User: The target is the C-terminal domain of Saccharomyces cerevisiae vacuolar protein sorting-associated protein 28 (VPS28).

Target, whose residues take no prefix: FNAKYVAEATGNFITVMDALKLNYNAKDQLHPLLAELLISINRVTRDDFENRSKLIDWIVRINKLSIGDTLTETQIRELLFDLELAYKSFYALLD

Starting antibody Fv, with heavy (H:) and light (L:) chains each numbered sequentially: VH: QVQLVQSGAEVKKPGASVKVSCKASGYTFTNYRIHWVRQAPGQGLEWMGYINPKESLKSYHQNFKDRVTMTRDTSISTAYMELSRLRSDDTAVYYCARISVYGLLYGYMEIWGQGTTVTVSS VL: DIVMSQSPSSLSASVGDRVTITCKSSQSLYSEIFEKNRLAWYQQKPGKSPKLLIYWASKRASGVPDRFSGSGSGTDFTLTISSLQPEDFATYYCQQSADGITFGQGTKLEIK

Predicted starting complex, target first:
Amino acid sequence: FNAKYVAEATGNFITVMDALKLNYNAKDQLHPLLAELLISINRVTRDDFENRSKLIDWIVRINKLSIGDTLTETQIRELLFDLELAYKSFYALLD
Amino acid sequence: QVQLVQSGAEVKKPGASVKVSCKASGYTFTNYRIHWVRQAPGQGLEWMGYINPKESLKSYHQNFKDRVTMTRDTSISTAYMELSRLRSDDTAVYYCARISVYGLLYGYMEIWGQGTTVTVSS
Amino acid sequence: DIVMSQSPSSLSASVGDRVTITCKSSQSLYSEIFEKNRLAWYQQKPGKSPKLLIYWASKRASGVPDRFSGSGSGTDFTLTISSLQPEDFATYYCQQSADGITFGQGTKLEIK
């Protein structure tokens, strides 16, 4: 795997999870971060891994929000869980 | 070579502020948190907080949240920590540190700056 | 904050000794999702920045000699130096990253 792309993808995972832990919940805050994450993952690998598709599903769900809409606390916890599991699976590919 | 280089020593009076810089080189600055950790003379390590430079996301330890400001300038790959309303017990060495390339997200600080001595005396 | 308690606060030992330093957390550091303990060990020599030794409680960082090992799970963790060398004179810190970051108070290792 390309070390620069791995570092970029890892940094993007950290950034999205940091934003969620800091209570960022607005569409306009989260969608760009998730989109950049998916792009950076694609630069590392085209292989599937557990929860990769759930990140795409989250982008679709967030796109359906109106400007000014936010995710609920329950949705934030669910997104954070899905991201952490996706990151674990992504990290396991690098072994 | 991955490197964090900090600004030089500072002498301050109580009530003043200090701003310490931490210049990163050898890696993409926006991909990694910068953590700030201080160490009073003869004492242990005390975590102050981090900045995620990509979106300027910040998390401060509650002991410092009223007095600390962490910022960054991505154009020069530099993080800053400013501590205000200084008192004598803020005398310490202040470190910046970056997390591991392949570590999990839990703040394992692999790269450290050389430290900046801040002395607060009346 | 998760409180990190190290034991002993200081110790003296001879070159070649096996040394054990313990660290206890006020809450479990185990992550069910990552199947890892969120615990690290650092070495700090006088006048120097800390150096990462161990992460995930038991994984050696790059360039760390085999004589350093970490063990433990949940709330109880141990750093072991299997055969003490003169360059191991330092202070050792544990660190949790399960909820924010806190360090133990340190263990000063002096070589007789």

Advisor: Every complex here is a computed model, and every binding outcome is a prediction, not a measurement.

User: Rate H:R33L with H:L105Q as a change to binding.

Advisor: Probably harmful, in the prediction. H:R33 lies against I14 and forms a salt bridge with D18, whereas leucine holds no lasting contact. H:L105 touches M17 and Y87, but the mutant docks differently, with its glutamine hydrogen-bonding to E8 and E36. Either swap could be responsible, and the starting design remains the current lead.

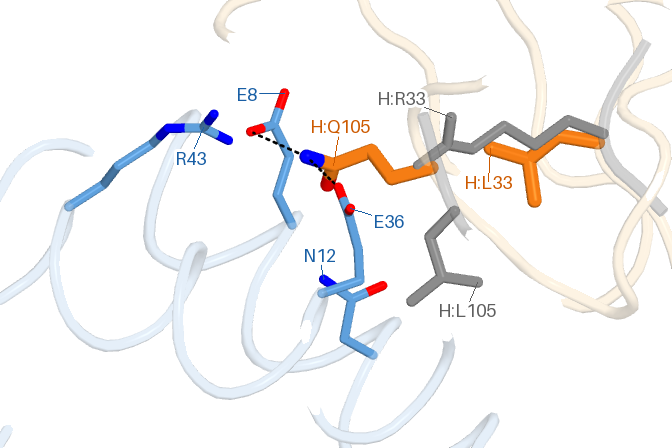
H:L105Q and H:R33L with target E8, N12, E36 and R43, the old binder overlaid on the new pose, with old side chains gray, new ones orange and target residues blue. Dashes in these pictures mark polar contacts in a single prediction; the text counts only contacts that most of the models share.

User: With H:K58T and H:L105P, is binding tightened or loosened?

Advisor: Greatly loosened, by the look of the model, which finds no reliable docking. H:K58 only grazes L22, while H:L105 rests on M17 and Y87. Proline may remove that hydrophobic contact or distort CDR-H3.

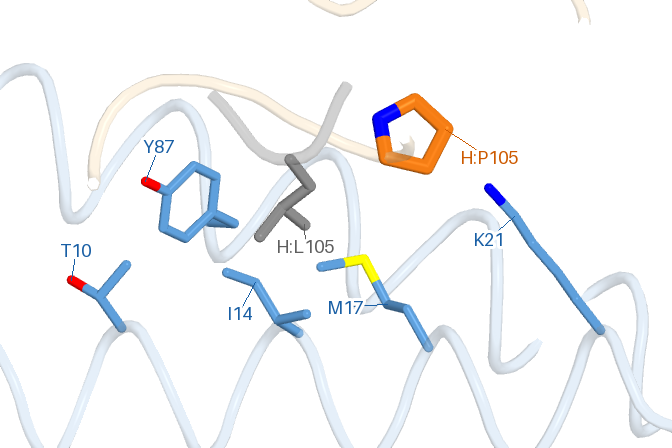
H:L105P with target T10, I14, M17, K21 and Y87.

User: Does H:S59I with H:L104E strengthen binding?

Advisor: No, predicted binding gets far weaker, and the mutant cannot be placed with confidence. H:S59 and H:L104 merely brush L22 and Y87, respectively, so lost contacts explain little. A charge on this largely hydrophobic CDR-H3 stretch may be costly to bury.

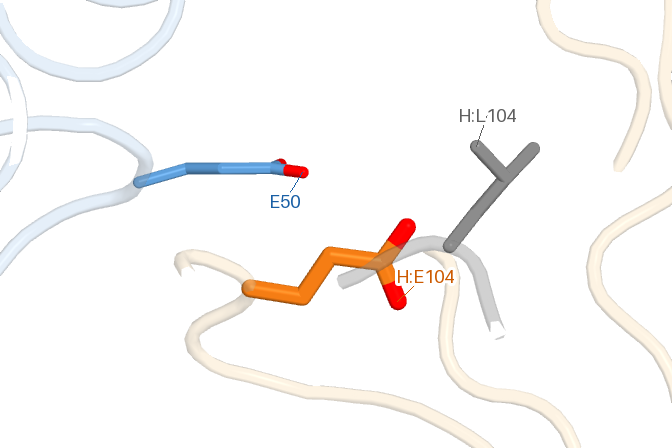
H:L104E with target E50, the old binder overlaid on the new pose.

User: How do H:Y32M and L:F34I alter recognition of the target?

Advisor: Predicted recognition worsens sharply, leaving no trustworthy complex. H:Y32 hardly reaches A7, but L:F34 in CDR-L1 lies against E84, Y87 and K88. Losing that flat ring along the helix seems the likelier cause, although the swaps are not separated.

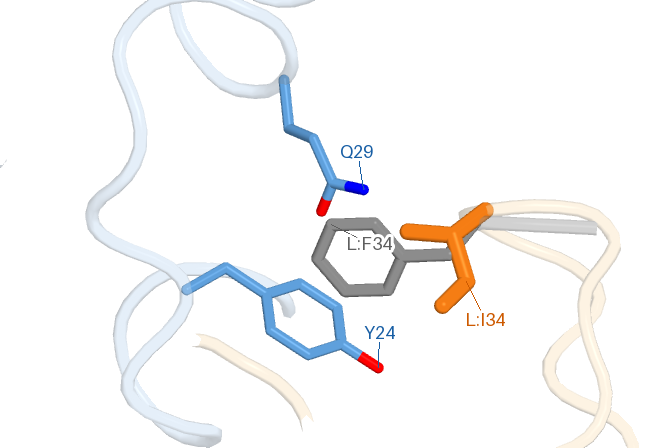
L:F34I with target Y24 and Q29, the old binder overlaid on the new pose.

User: Rate H:E55Y together with L:R38Y.

Advisor: Harmful, the prediction says. At H:55 in CDR-H2, tyrosine keeps glutamate's contact with L33, reaches T15 and hydrogen-bonds to E36. Neither residue at L:38 holds the target steadily, yet nearby L:I33 loses E84 and L:F34 loses Y87, which suggests a disturbed CDR-L1.

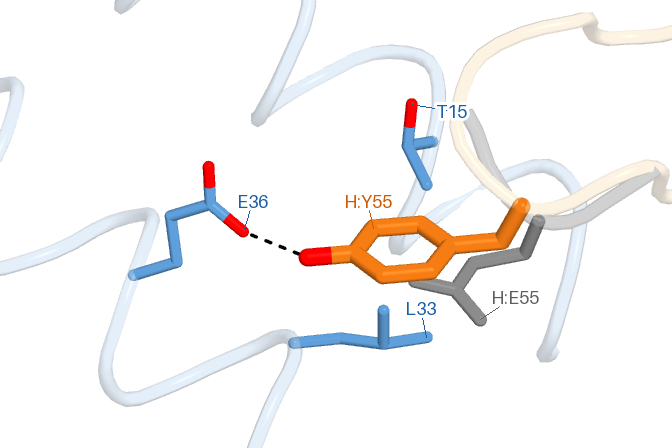
H:E55Y with target T15, L33 and E36.

User: With H:N31Y and H:K58T, is binding tightened or loosened?

Advisor: Tightened, according to the model, and this mutant becomes the current lead. H:N31 in CDR-H1 only skims A7, E8 and G11, whereas tyrosine settles against A7 and E8. The small side chains on this helix plausibly leave room for a ring. Threonine at H:58 grazes L22 just as lysine does.

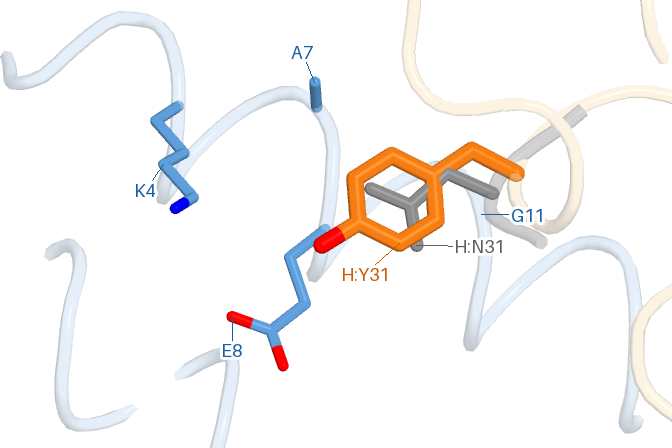
H:N31Y with target K4, A7, E8 and G11.

User: Does H:E55Y with L:E35D strengthen binding?

Advisor: No, binding is predicted to get far weaker. Tyrosine again adds T15 and a hydrogen bond to E36. However, the salt bridge from L:E35 to K88 disappears, and L:I33 loses L85. Aspartate has the same charge but is one carbon shorter, so it may simply fail to reach.

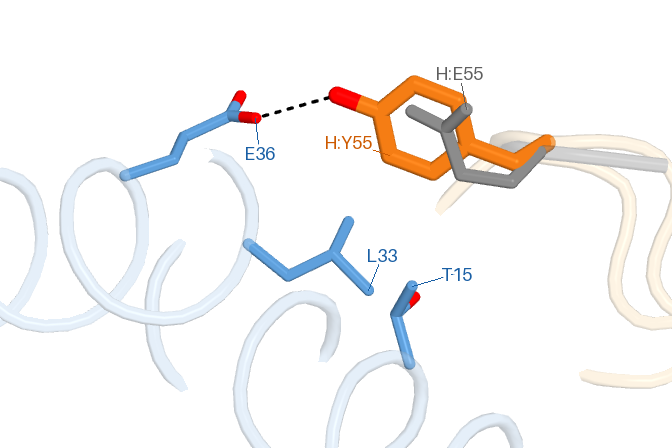
H:E55Y beside target T15, L33 and E36.

User: How do H:V101I and H:Y106P alter recognition?

Advisor: Modelled recognition improves, and both CDR-H3 swaps join the current lead. H:V101 only brushes T10 and Y87, while the larger isoleucine rests on A7. H:Y106 has no stable contact, while proline sits against I14. Both add nonpolar contact, and proline may also stiffen the loop, but neither can be credited alone.

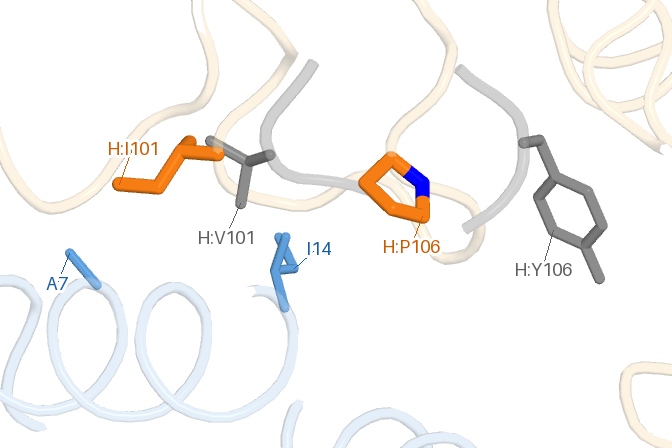
H:V101I and H:Y106P with target A7 and I14.

User: Rate H:N52Y with H:E55W as a change to binding.

Advisor: Very harmful, by prediction, with no dependable docking. H:N52 hydrogen-bonds to both T15 and D18, and H:E55 touches L33. Two bulky rings may crowd this part of CDR-H2 while removing the compact amide that makes those bonds.

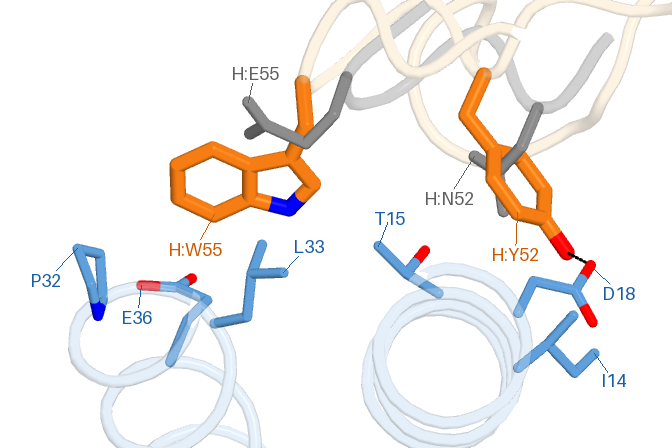
H:N52Y and H:E55W with target I14, T15, D18, P32, L33 and E36.

User: With the reversal H:T58K, is binding tightened or loosened?

Advisor: Seemingly neither, in the model, so the current lead keeps threonine. Both residues scarcely reach L22, and a few contacts shift elsewhere without net effect. This suggests that H:N31Y supplies the gain when paired with H:K58T, and H:L105P the loss.

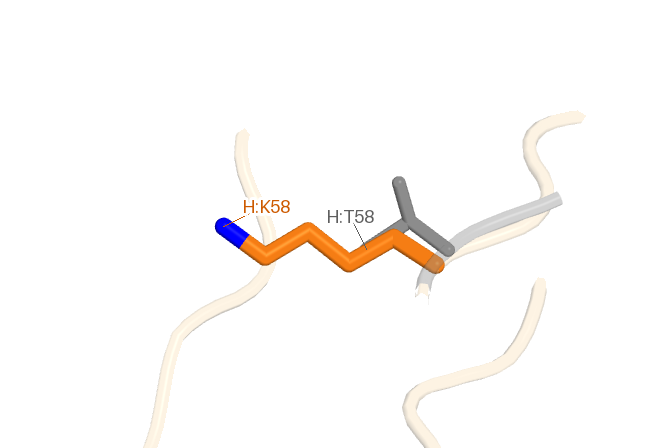
H:T58K, with no target residue near enough to draw.

User: Does H:Y31H with H:S59Y strengthen binding?

Advisor: No, computed binding gets much weaker. Histidine still meets A7 and E8, and tyrosine at H:59 makes fuller contact with L22 than serine does. Elsewhere, though, H:L57 loses D18, the bridge from L:E35 to K88 breaks, and H:E55 lies close to the similarly charged E36. These indirect changes may explain what the local contacts do not.

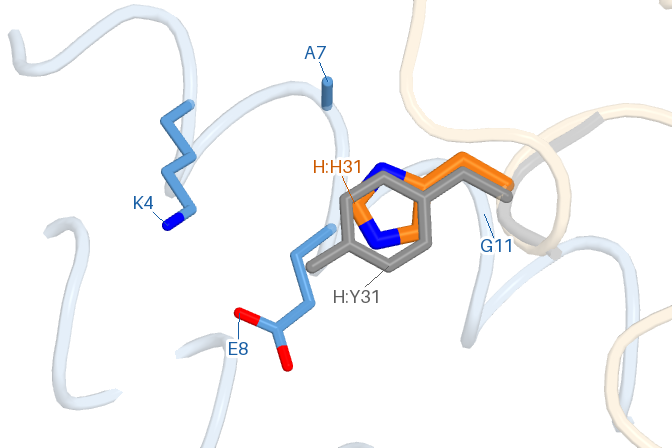
H:Y31H with target K4, A7, E8 and G11.

User: How does H:E55Y alone alter recognition?

Advisor: Predicted recognition is essentially unchanged, and the swap is not kept. Tyrosine retains L33 and adds T15 and the hydrogen bond to E36, so extra contacts need not bring a gain. By inference, its earlier partners L:R38Y and L:E35D account for those losses, although the backgrounds differ.

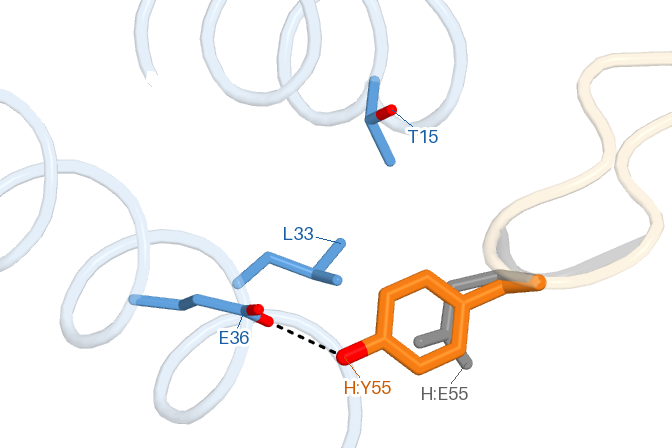
H:E55Y near target T15, L33 and E36.

User: Rate L:S97D together with L:A98S.

Advisor: Harmful, going by the prediction. Neither CDR-L3 position holds the target steadily before or after. In CDR-H3, H:L104 loses Y91 while H:L105 gains Y87. The more polar residues may unsettle that loop, but the contacts give no clear explanation.

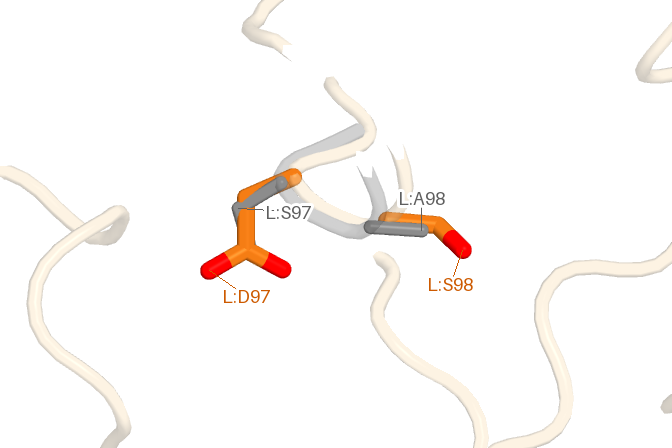
L:S97D and L:A98S, with no target residue near enough to draw.

User: With H:Y102H, is binding tightened or loosened?

Advisor: Neither, as far as the model shows, so tyrosine stays. Both residues hydrogen-bond to Y91 through the backbone, which may be why exchanging one ring for another matters little.

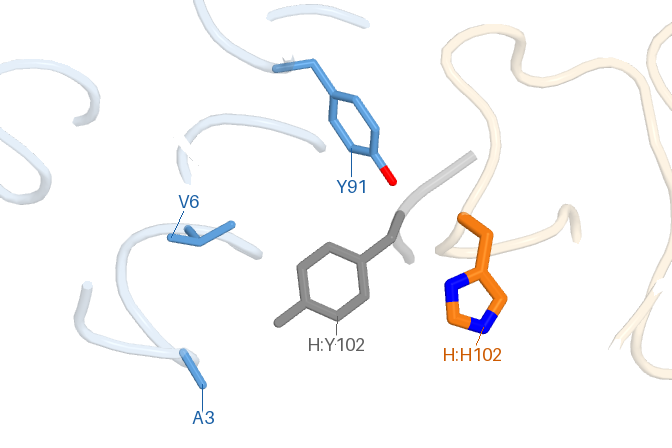
H:Y102H with target A3, V6 and Y91.

User: Does H:E55M strengthen binding?

Advisor: Yes, it strengthens predicted binding and enters the current lead. Methionine keeps L33 and also reaches Y24, while H:L104 gains contact with Y87. The gain comes despite L:R38 nearing the likewise positive K21. Since tyrosine also removes the charge at H:55 without helping, the likelier benefit is a nonpolar chain fitting against both Y24 and L33.

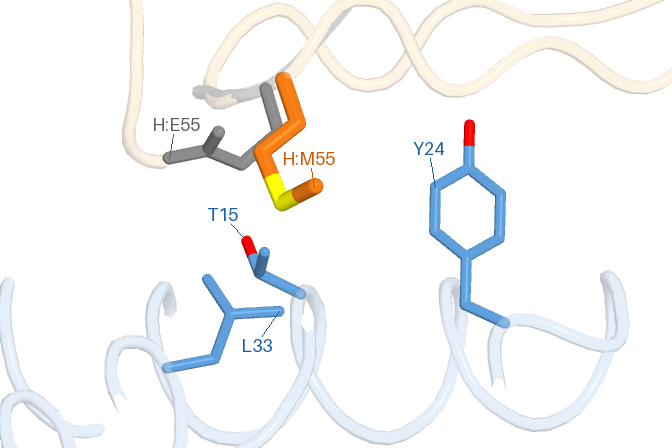
H:E55M with target T15, Y24 and L33.

User: How does H:K54Y alter recognition?

Advisor: Recognition is expected to worsen. Lysine lies along T15 and forms a salt bridge with E36. Tyrosine keeps T15 and adds L33, but offers E36 only a hydrogen bond. The charge pair appears to be worth more than the added surface.

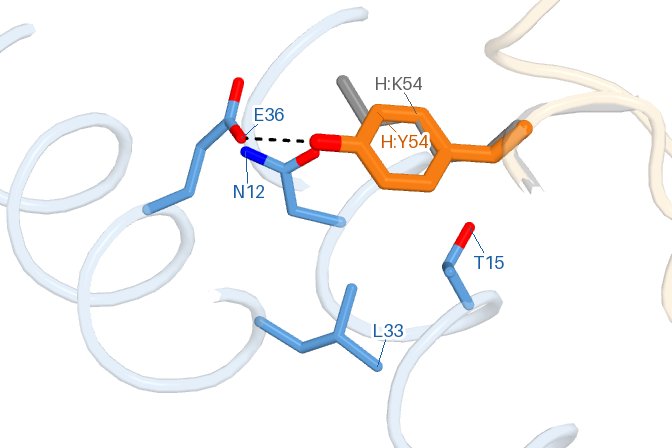
H:K54Y with target N12, T15, L33 and E36.

User: Rate H:L104W with L:F34S as a change to binding.

Advisor: Severely harmful, in the prediction, and no convincing complex emerges. H:L104 nestles against Y87 and Y91, with a backbone hydrogen bond to Y87, while L:F34 covers E84, Y87 and K88. Tryptophan may be too large and serine too small for this shared patch, and either could do the damage.

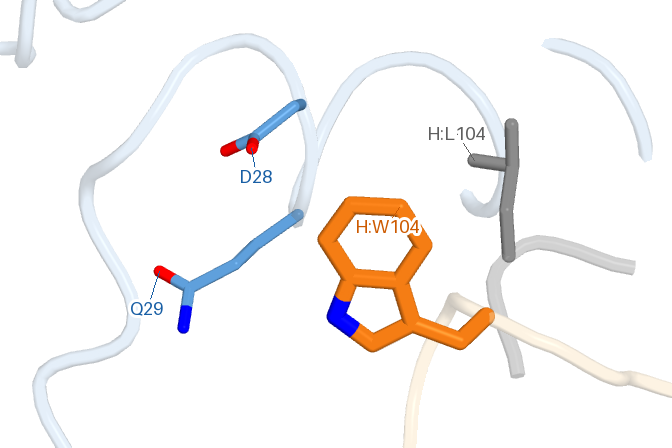
H:L104W with target D28 and Q29, the old binder overlaid on the new pose.

User: With H:M55I, is binding tightened or loosened?

Advisor: Seemingly neither, as modelled, and the current lead keeps methionine. Isoleucine preserves Y24 and L33 and adds T15, with some contacts traded elsewhere. That fits the idea that this position suits an aliphatic side chain able to reach Y24.

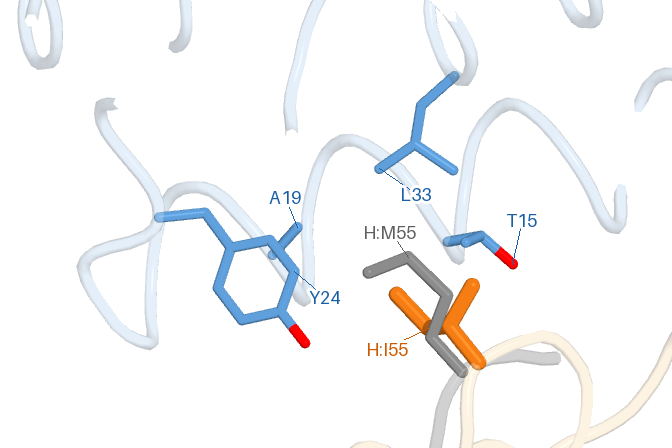
H:M55I with target T15, A19, Y24 and L33.

User: Does H:Y31D with H:M55Y strengthen binding?

Advisor: No, predicted binding gets weaker. Aspartate still touches A7 and E8, but replaces a broad ring with a negative charge beside a glutamate. Tyrosine at H:55 keeps L33 and gains T15 and a hydrogen bond to E36, yet gives up Y24. Both swaps may contribute.

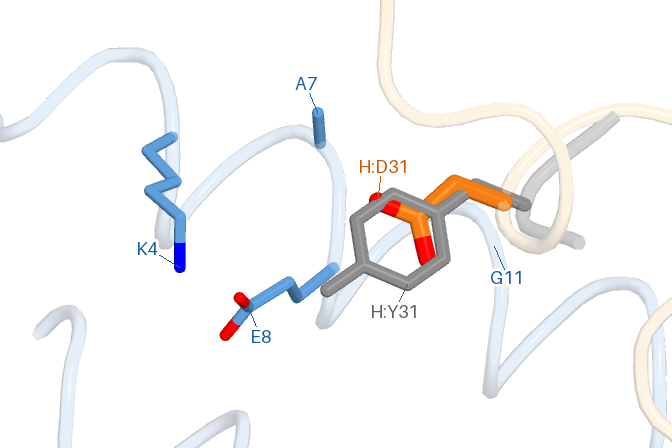
H:Y31D with target K4, A7, E8 and G11.

User: Which design comes out best, and what does this target want from a binder?

Advisor: The best carries H:N31Y, H:E55M, H:K58T, H:V101I and H:Y106P, and is predicted to bind far better than the start, with a confidently modelled interface.

Its sequence: VH: QVQLVQSGAEVKKPGASVKVSCKASGYTFTYYRIHWVRQAPGQGLEWMGYINPKMSLTSYHQNFKDRVTMTRDTSISTAYMELSRLRSDDTAVYYCARISIYGLLPGYMEIWGQGTTVTVSS VL: DIVMSQSPSSLSASVGDRVTITCKSSQSLYSEIFEKNRLAWYQQKPGKSPKLLIYWASKRASGVPDRFSGSGSGTDFTLTISSLQPEDFATYYCQQSADGITFGQGTKLEIK

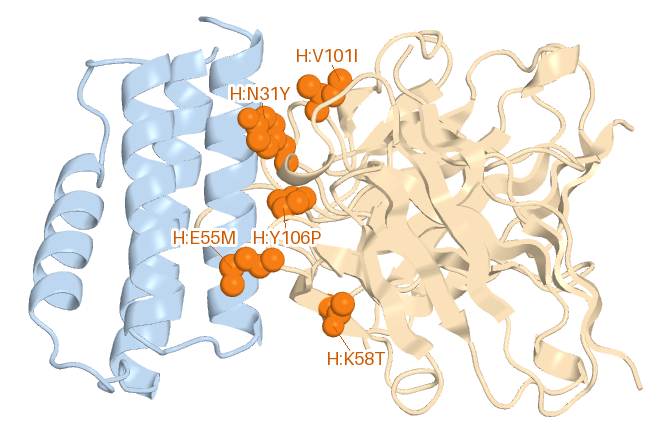
The whole final complex, with the target pale blue, the binder pale orange and side chains that differ from the start as orange spheres.

The predictions favor keeping three salt bridges: H:R33 to D18, H:K54 to E36 and L:E35 to K88, though only H:K54 is tested alone. They also favor a compact hydrogen-bonding residue at H:52, facing T15 and D18.

Around these, they favor close-fitting aromatic and nonpolar side chains. That means tyrosine at H:31 over A7 and E8, methionine or isoleucine at H:55 against Y24 and L33, and H:I101 paired with H:P106, the proline resting on I14. H:L104 and L:F34 cover the helix around Y87, alongside the untested L:I33 and L:W56. There is some freedom at H:58, for lysine or threonine, and at H:102, for tyrosine or histidine.

They disfavor trading the H:K54 charge for a ring. Judging from paired swaps, they also disfavor shortening L:E35, removing the L:F34 ring, crowding H:52 and H:55 with aromatics together, and putting glutamate or tryptophan at H:104 or proline at H:105. Positions without steady contact, such as L:97 and L:98, are not automatically safe to change.